# A helical minibinder on the sheet of a Shewanella DUF6916 protein

The binder covers a face of β-strands and adjoining loops on a DUF6916 domain-containing protein from Shewanella. This surface mixes small polar side chains and charged groups with exposed nonpolar patches. All structures and binding effects described here are computed and would need confirmation by experiment.

Target sequence: MKPFTFENIKSLVGEQFVIKDQLGNQLPVSLTHITESKRESTTSFSAIFEFVAGGLLEDGGYYVEHPKIEKSYLCLSLNSSTEFEILVSSLKA

Starting binder, 87 residues: SKRELKRIFKKLLVQLRFYEDNFSSPEEARARIGDILFSKPYSKEYVELIYKAVDEFIEKGGGSVEDVIEFLEELKKELLGDDDDDN

Predicted complex (target, then binder):
Amino acid sequence: MKPFTFENIKSLVGEQFVIKDQLGNQLPVSLTHITESKRESTTSFSAIFEFVAGGLLEDGGYYVEHPKIEKSYLCLSLNSSTEFEILVSSLKA
Amino acid sequence: SKRELKRIFKKLLVQLRFYEDNFSSPEEARARIGDILFSKPYSKEYVELIYKAVDEFIEKGGGSVEDVIEFLEELKKELLGDDDDDN
Repeated sequence: MKPFTFENIKSLVGEQFVIKDQLGNQLPVSLTHITESKRESTTSFSAIFEFVAGGLLEDGGYYVEHPKIEKSYLCLSLNSSTEFEILVSSLKA
Repeated sequence: SKRELKRIFKKLLVQLRFYEDNFSSPEEARARIGDILFSKPYSKEYVELIYKAVDEFIEKGGGSVEDVIEFLEELKKELLGDDDDDN
């Protein structure tokens, strides 16, 4: 399994991921968009997921899973009741 | 609009508090703030106002990452008028 990076997940657009909270609740989500940004001091990417609104999803940390990707604890920030973003940044030097 | 401004601050604060212990310096927090503000086509007026204010705070010896986060909370109150923005 590979780390959660732009290069490793850009080919997974359209595929289903699972997010899990610390209580073990699971929510299937679909990766719909990914955008990379390179700034002077950082490289970052924004991954956009869609999900069916059926329960309360809040901003915060969740485990993110896919069969090809290492389980990762990432920050989710809601865009709407059916969409969230994960923004990953890496400092350059 | 206030709805856009509220969304910007919500995204800033949730991410900064999530990564708070991972930042080595307030400059790293500023870099993350920039990544957030420039990752979407937010209003240029809001982006410039927020980023400039943070940059000035850090230049004046803003101290710790926690100080940057507290500054953002105070800036949010100033810009949104402190109406019903405590949840």

The binder meets this face with its first two helices and the loop after the second. Each candidate carries two swaps in the binder, made on the best design so far and compared with it.

## Polar contacts across the sheet

With K11Y and Y19R, both in helix 1, predicted binding weakens sharply. Binder Lys11 hydrogen-bonds to target Ser77 and Asn79 and forms a salt bridge with Glu85, whereas tyrosine only rests against Ser77. Position 19 gives up marginal contacts, and binder Arg32 loses its hydrogen bonds. The loss of the lysine's network is a plausible cause.

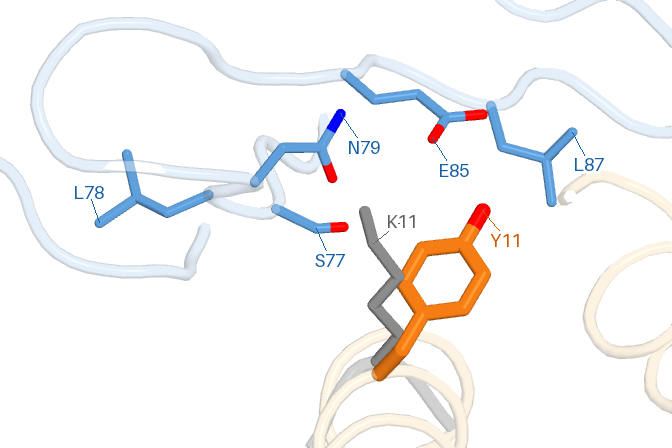
K11Y near target Ser77, Asn79 and Glu85, with the old side chain gray, the new one orange and target residues blue. Each close-up shows one of several predicted models, with close polar atoms joined by dashes; the text goes by what most predictions agree on, which may be fewer bonds.

Carrying D35W and F38Y in helix 2, the binder is expected to bind much less readily. Binder Asp35 pairs with target Arg39 and hydrogen-bonds to Thr42 and Ser89, while binder Phe38 lies against that arginine. Neither replacement can be placed reliably, so a poor fit of bulky tryptophan in this polar site is only a conjecture.

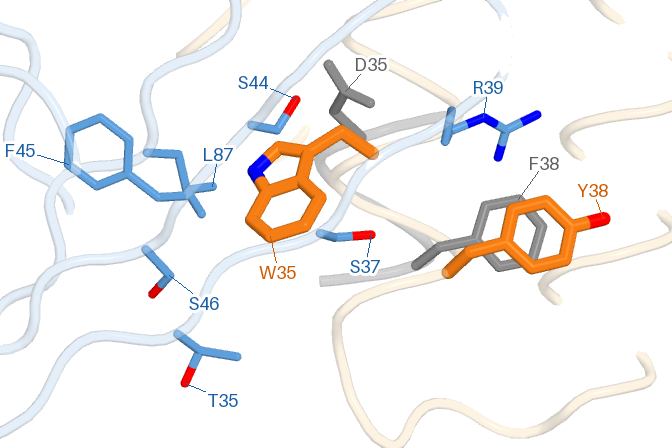
D35W and F38Y near target Arg39, Ser44 and Leu87.

Modelling places Q15N, in helix 1, with K40R, in the loop, above the best design so far. Asn15 only grazes target Cys75, which the glutamine pressed against. Arg40 trades the lysine's salt bridge to target Glu85 for one to Glu83 and lies along Asn79. Binder Ser39 gains a hydrogen bond to target Glu85, and binder Tyr51 to target Arg39. Engaging both glutamates here may explain the gain, and both swaps are carried forward.

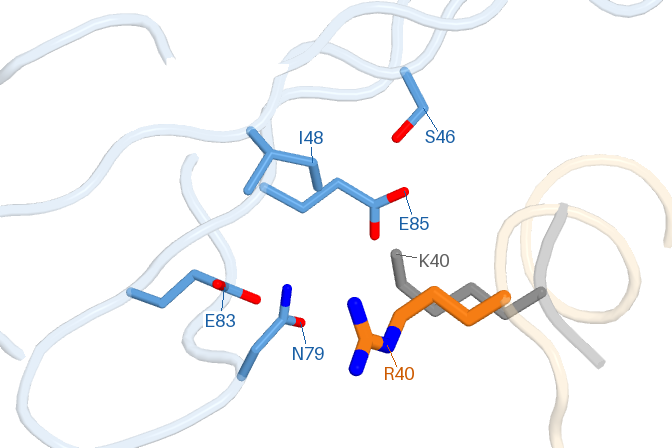
K40R near target Asn79, Glu83 and Glu85.

For K11T with R40W, predicted binding is greatly weakened. Binder Thr11 scarcely reaches target Ser77, Trp40 only brushes target Glu85, and binder Ser39 loses its hydrogen bond. The pair removes both positive charges facing the target's Glu83 and Glu85, which probably accounts for the drop.

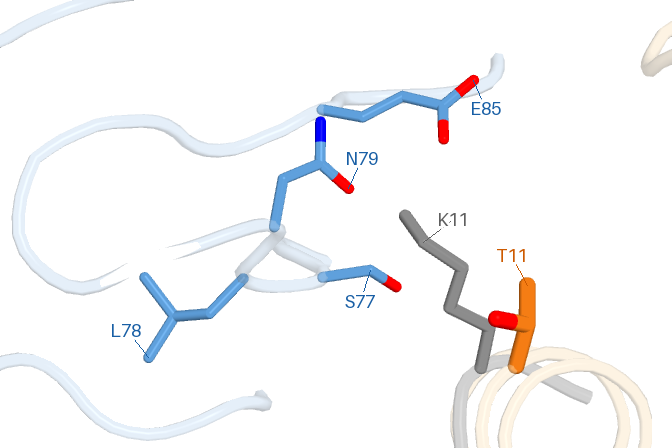
K11T near target Ser77, Asn79 and Glu85.

## The patch around target Cys75

With V14H in helix 1 and R32M in helix 2, the binder is predicted to bind less readily. Binder Val14 sits against target Asp59 and Cys75; histidine extends this contact and hydrogen-bonds to the backbone of Gly60 and Leu76. Met32 gives up the arginine's hydrogen bonds to target Leu87 and Ser89. The contacts do not show which swap is responsible.

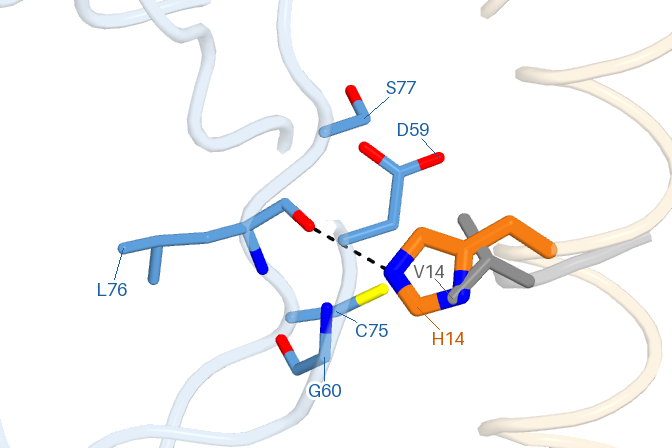
V14H near target Asp59, Gly60, Cys75 and Leu76.

F18Y in helix 1, together with F38N, ranks far below the best design so far in the model. Binder Tyr18 keeps the phenylalanine's footprint on target Gly61, Tyr73, Leu74 and Cys75 and adds backbone hydrogen bonds. Asn38 bonds to target Ser37 but leaves target Arg39, which loses its bond to binder Tyr51 and now lies near the like charge of binder Arg30. Disruption around that target arginine may outweigh the new bonds.

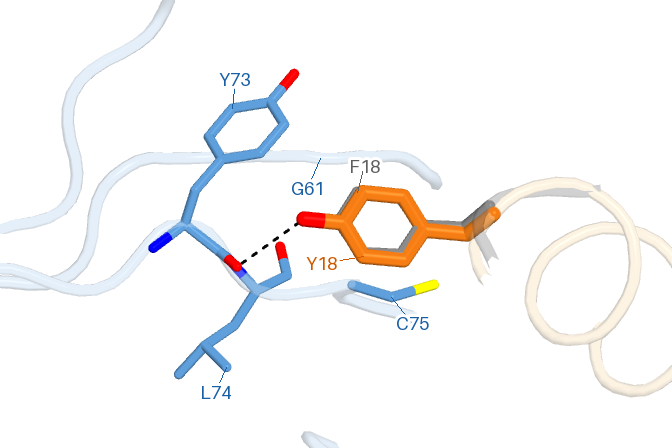
F18Y near target Gly61, Tyr73, Leu74 and Cys75.

F18Q with S39N, in helix 2, markedly weakens computed binding. Binder Gln18 hydrogen-bonds to the backbone of target Gly61 but no longer covers Tyr73 or Leu74. Asn39 bonds to target Ser37 and Ser44 instead of Glu85. Glycine leaves room for a flat ring, so this patch may suit phenylalanine better than a flexible amide.

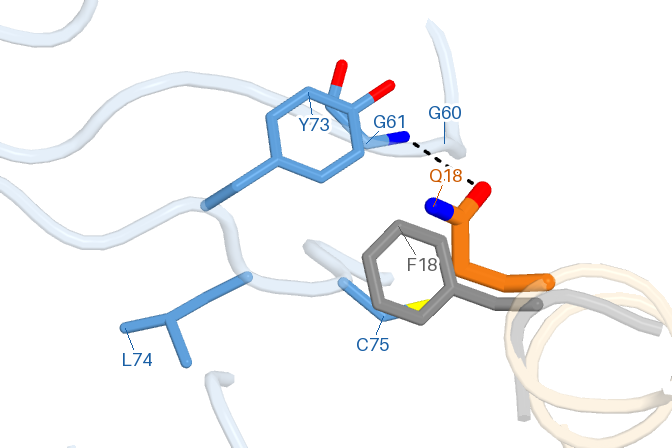
F18Q near target Gly61, Tyr73, Leu74 and Cys75.

Given K11R and V14A, the binder is expected to engage the target far less readily. Arg11 keeps the salt bridge to target Glu85 but not the hydrogen bonds to Ser77 and Asn79, and the smaller Ala14 hardly reaches target Asp59 or Cys75. Charge alone may not replace lysine's fit, although the lost valine contact could matter as much.

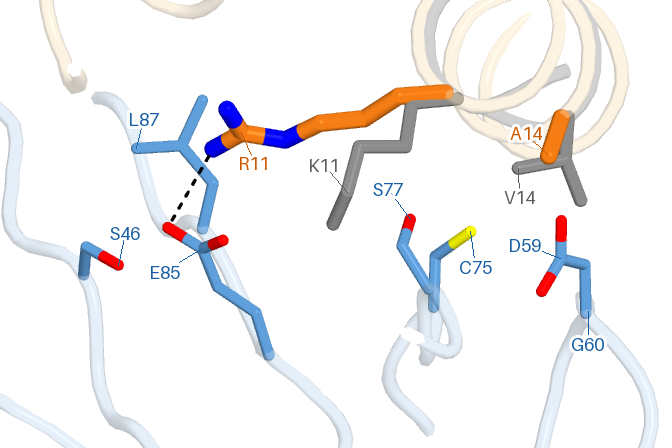
K11R and V14A near target Asp59, Cys75, Ser77 and Glu85.

## The margins of the interface

The calculation puts K2R, at the start of helix 1, with R32L above the best design so far. Position 2 has no lasting target contact before or after. Binder Leu32 only skims target Leu87 and Ser89, where arginine made hydrogen bonds. The contacts do not explain the gain, but those bonds appear dispensable. Both swaps are carried forward.

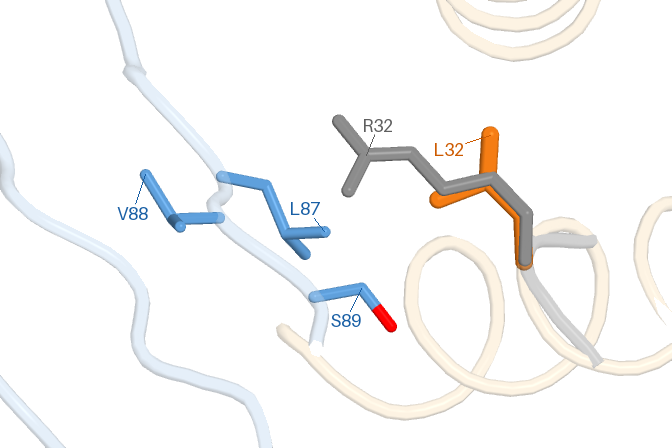
R32L near target Leu87, Val88 and Ser89.

With K11I and S39Y, predicted binding falls steeply. Binder Ile11 touches target Ser77 without any polar bond, and Tyr39 leaves target Glu85 for Glu36 and Ser37. Binder Arg40 also loses target Asn79 and Glu83. New contacts from binder Lys10 to target Asp59 and Leu78 apparently cannot compensate.

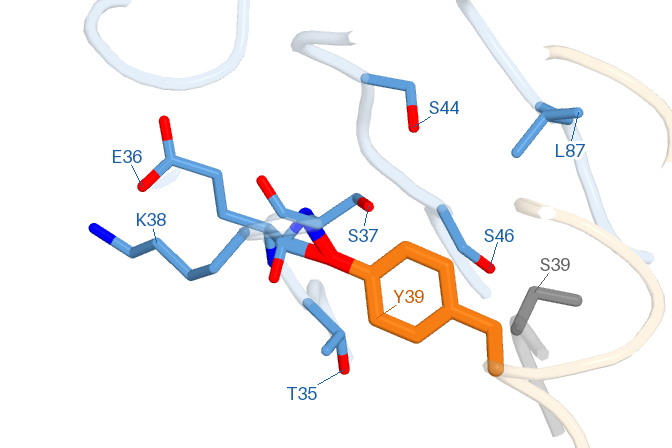
S39Y near target Glu36, Ser37 and Ser44.

Carrying K10R in helix 1 and S64T in a loop, the binder is predicted to bind about as before. Binder Lys10 only grazes target Asp59, while arginine forms a salt bridge with it and bonds to the Leu78 backbone. Position 64 stays off the interface. Binder Arg7 already engages both partners, so the additions may be redundant. Neither swap is kept.

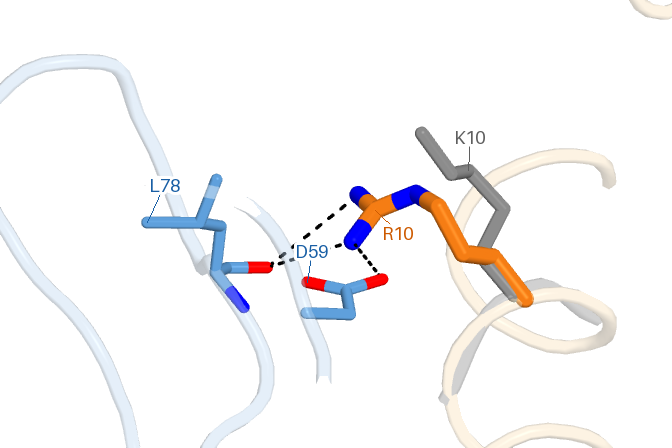
K10R near target Asp59 and Leu78.

Modelling leaves R7L with K10R, both in helix 1, roughly level with the best design so far. Leucine surrenders binder Arg7's bonds to target Asp59 and the Leu78 backbone, and Arg10 takes them over, although binder Arg40 loses its partners. Either position seems able to supply this arginine. The pair is not adopted.

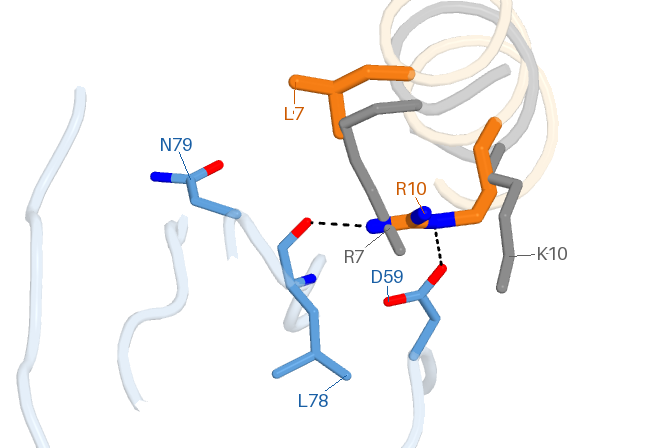
R7L and K10R near target Asp59 and Leu78.

## Helix 2 and the neighbouring contacts

For A31L with D35E, both in helix 2, predicted binding is essentially unchanged. Binder Leu31 fits against target Glu40, Thr42 and Leu91, a region that alanine only skims. Glu35 loses the salt bridge to target Arg39 but keeps the hydrogen bonds to Thr42 and Ser89, which may be why the pair is tolerated. It is not carried forward.

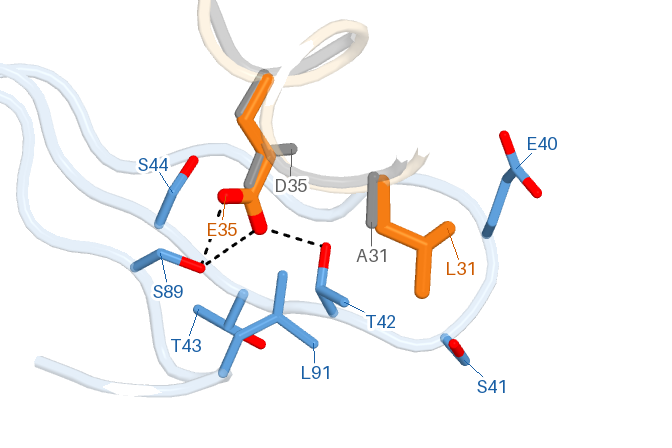
D35E and A31L near target Glu40, Thr42, Ser89 and Leu91.

With K11F and L32V, the binder is expected to bind less readily. Binder Phe11 spreads over target Ser77, Glu85 and Leu87 but makes none of the lysine's polar bonds. Val32, like leucine, makes only glancing contact, and binder Asp35 loses its salt bridge. The added nonpolar contact seems a poor exchange for these interactions.

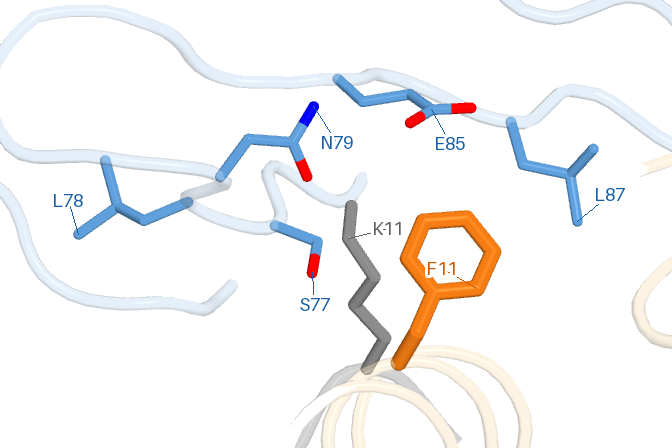
K11F near target Ser77, Glu85 and Leu87.

R40K with Y51H, in helix 3, is computed to rank below the best design so far. Binder Lys40 returns to target Glu85, leaving Glu83 and Asn79, and binder Ser39 loses its hydrogen bond. Position 51 remains in marginal contact with target Arg39. This reversal supports, without isolating, a benefit from arginine's longer reach at position 40.

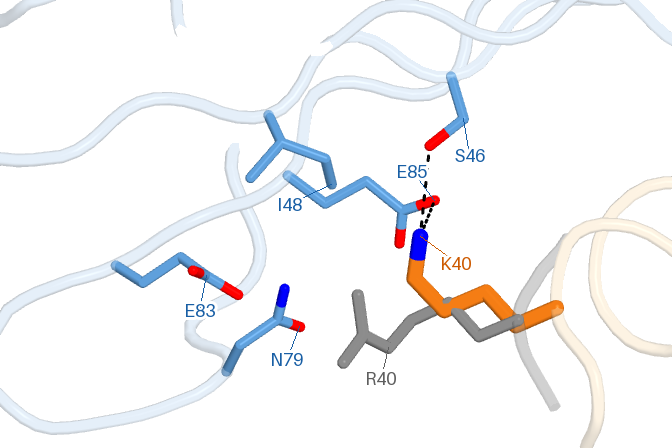
R40K near target Asn79, Glu83 and Glu85.

A31F with D35M strongly weakens predicted binding. Binder Phe31 settles against target Arg39 and Thr42, while binder Phe38 loses that arginine. Met35 lies on target Ser44, Phe45 and Leu87 without the aspartate's salt bridge or hydrogen bonds. The target's hydroxyl groups here probably favor a polar partner.

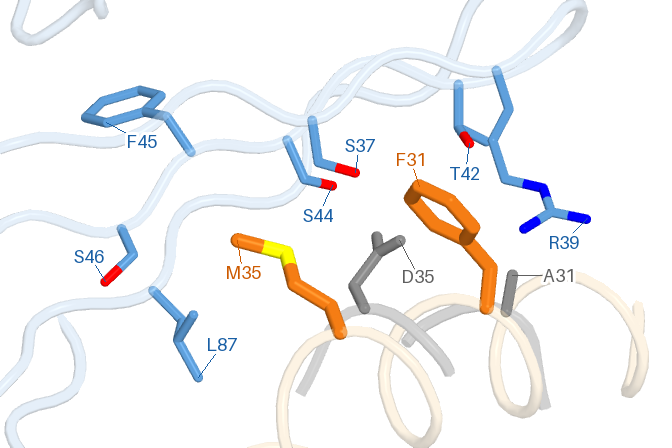
D35M and A31F near target Arg39, Thr42, Ser44 and Leu87.

Bearing K11L and D35L, the binder is modelled as binding much less readily. Binder Leu11 hardly meets target Ser77 or Glu85, and Leu35 rests on target Thr42, Thr43 and Ser44 without bonding to them. Both helices lose a charged anchor, a likely source of the decline.

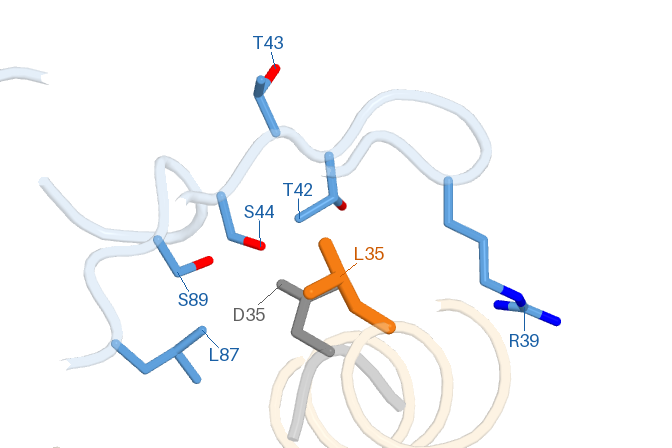
D35L near target Arg39, Thr42, Ser44 and Ser89.

The model places R7S with N15Y far below the best design so far. Binder Ser7 loses the arginine's hold on target Asp59 and Leu78, although binder Lys10 picks up Asp59. Tyr15 gains broad contact with target Cys75, Ser77 and Leu87 and adds hydrogen bonds, but binder Ser39 and Arg40 lose their partners. The larger ring may shift the binder, though its effect cannot be separated from the loss of Arg7.

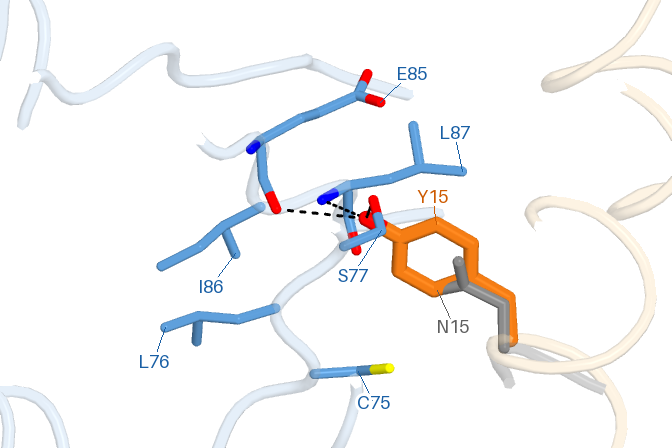
N15Y near target Cys75, Ser77, Glu85 and Leu87.

## The complete interface

The best design overall carries K2R, Q15N, R32L and K40R. It is predicted to bind better than the start, and its interface is modelled with confidence.

Final sequence: SRRELKRIFKKLLVNLRFYEDNFSSPEEARALIGDILFSRPYSKEYVELIYKAVDEFIEKGGGSVEDVIEFLEELKKELLGDDDDDN

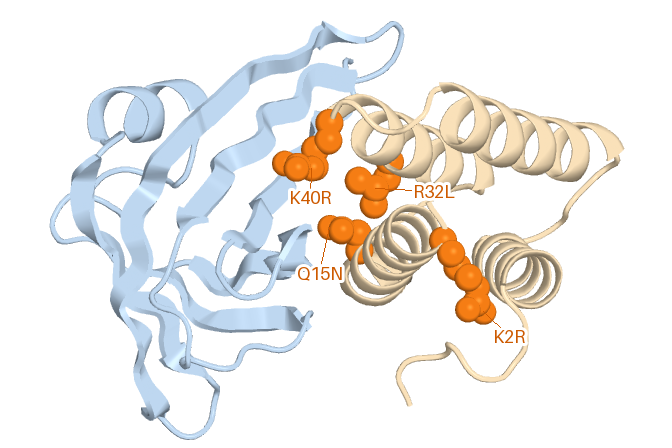
The final complex, with the target pale blue, the binder pale orange and side chains that differ from the start as orange spheres.

Because the swaps come in pairs, preferences at single positions remain inferences. The predictions favor lysine at binder position 11, facing target Ser77, Asn79 and Glu85; every candidate replacing it fares worse. They also favor an acid at position 35 for target Thr42 and Ser89, arginine at 40 for target Glu83, and serine at 39 for target Glu85. An arginine at 7 or 10 serves target Asp59 and the Leu78 backbone.

Between these polar anchors, the modelled interface rests on binder Val14 and Phe18 around target Cys75, binder Ile36 on target Leu87, and binder Phe38 against target Arg39. Asparagine at 15 and leucine at 32 are accommodated with little contact. The predictions argue against nonpolar side chains at 11 or 35, against giving up the phenylalanines, and against adding bulk or hydrogen bonds at the expense of the established polar network.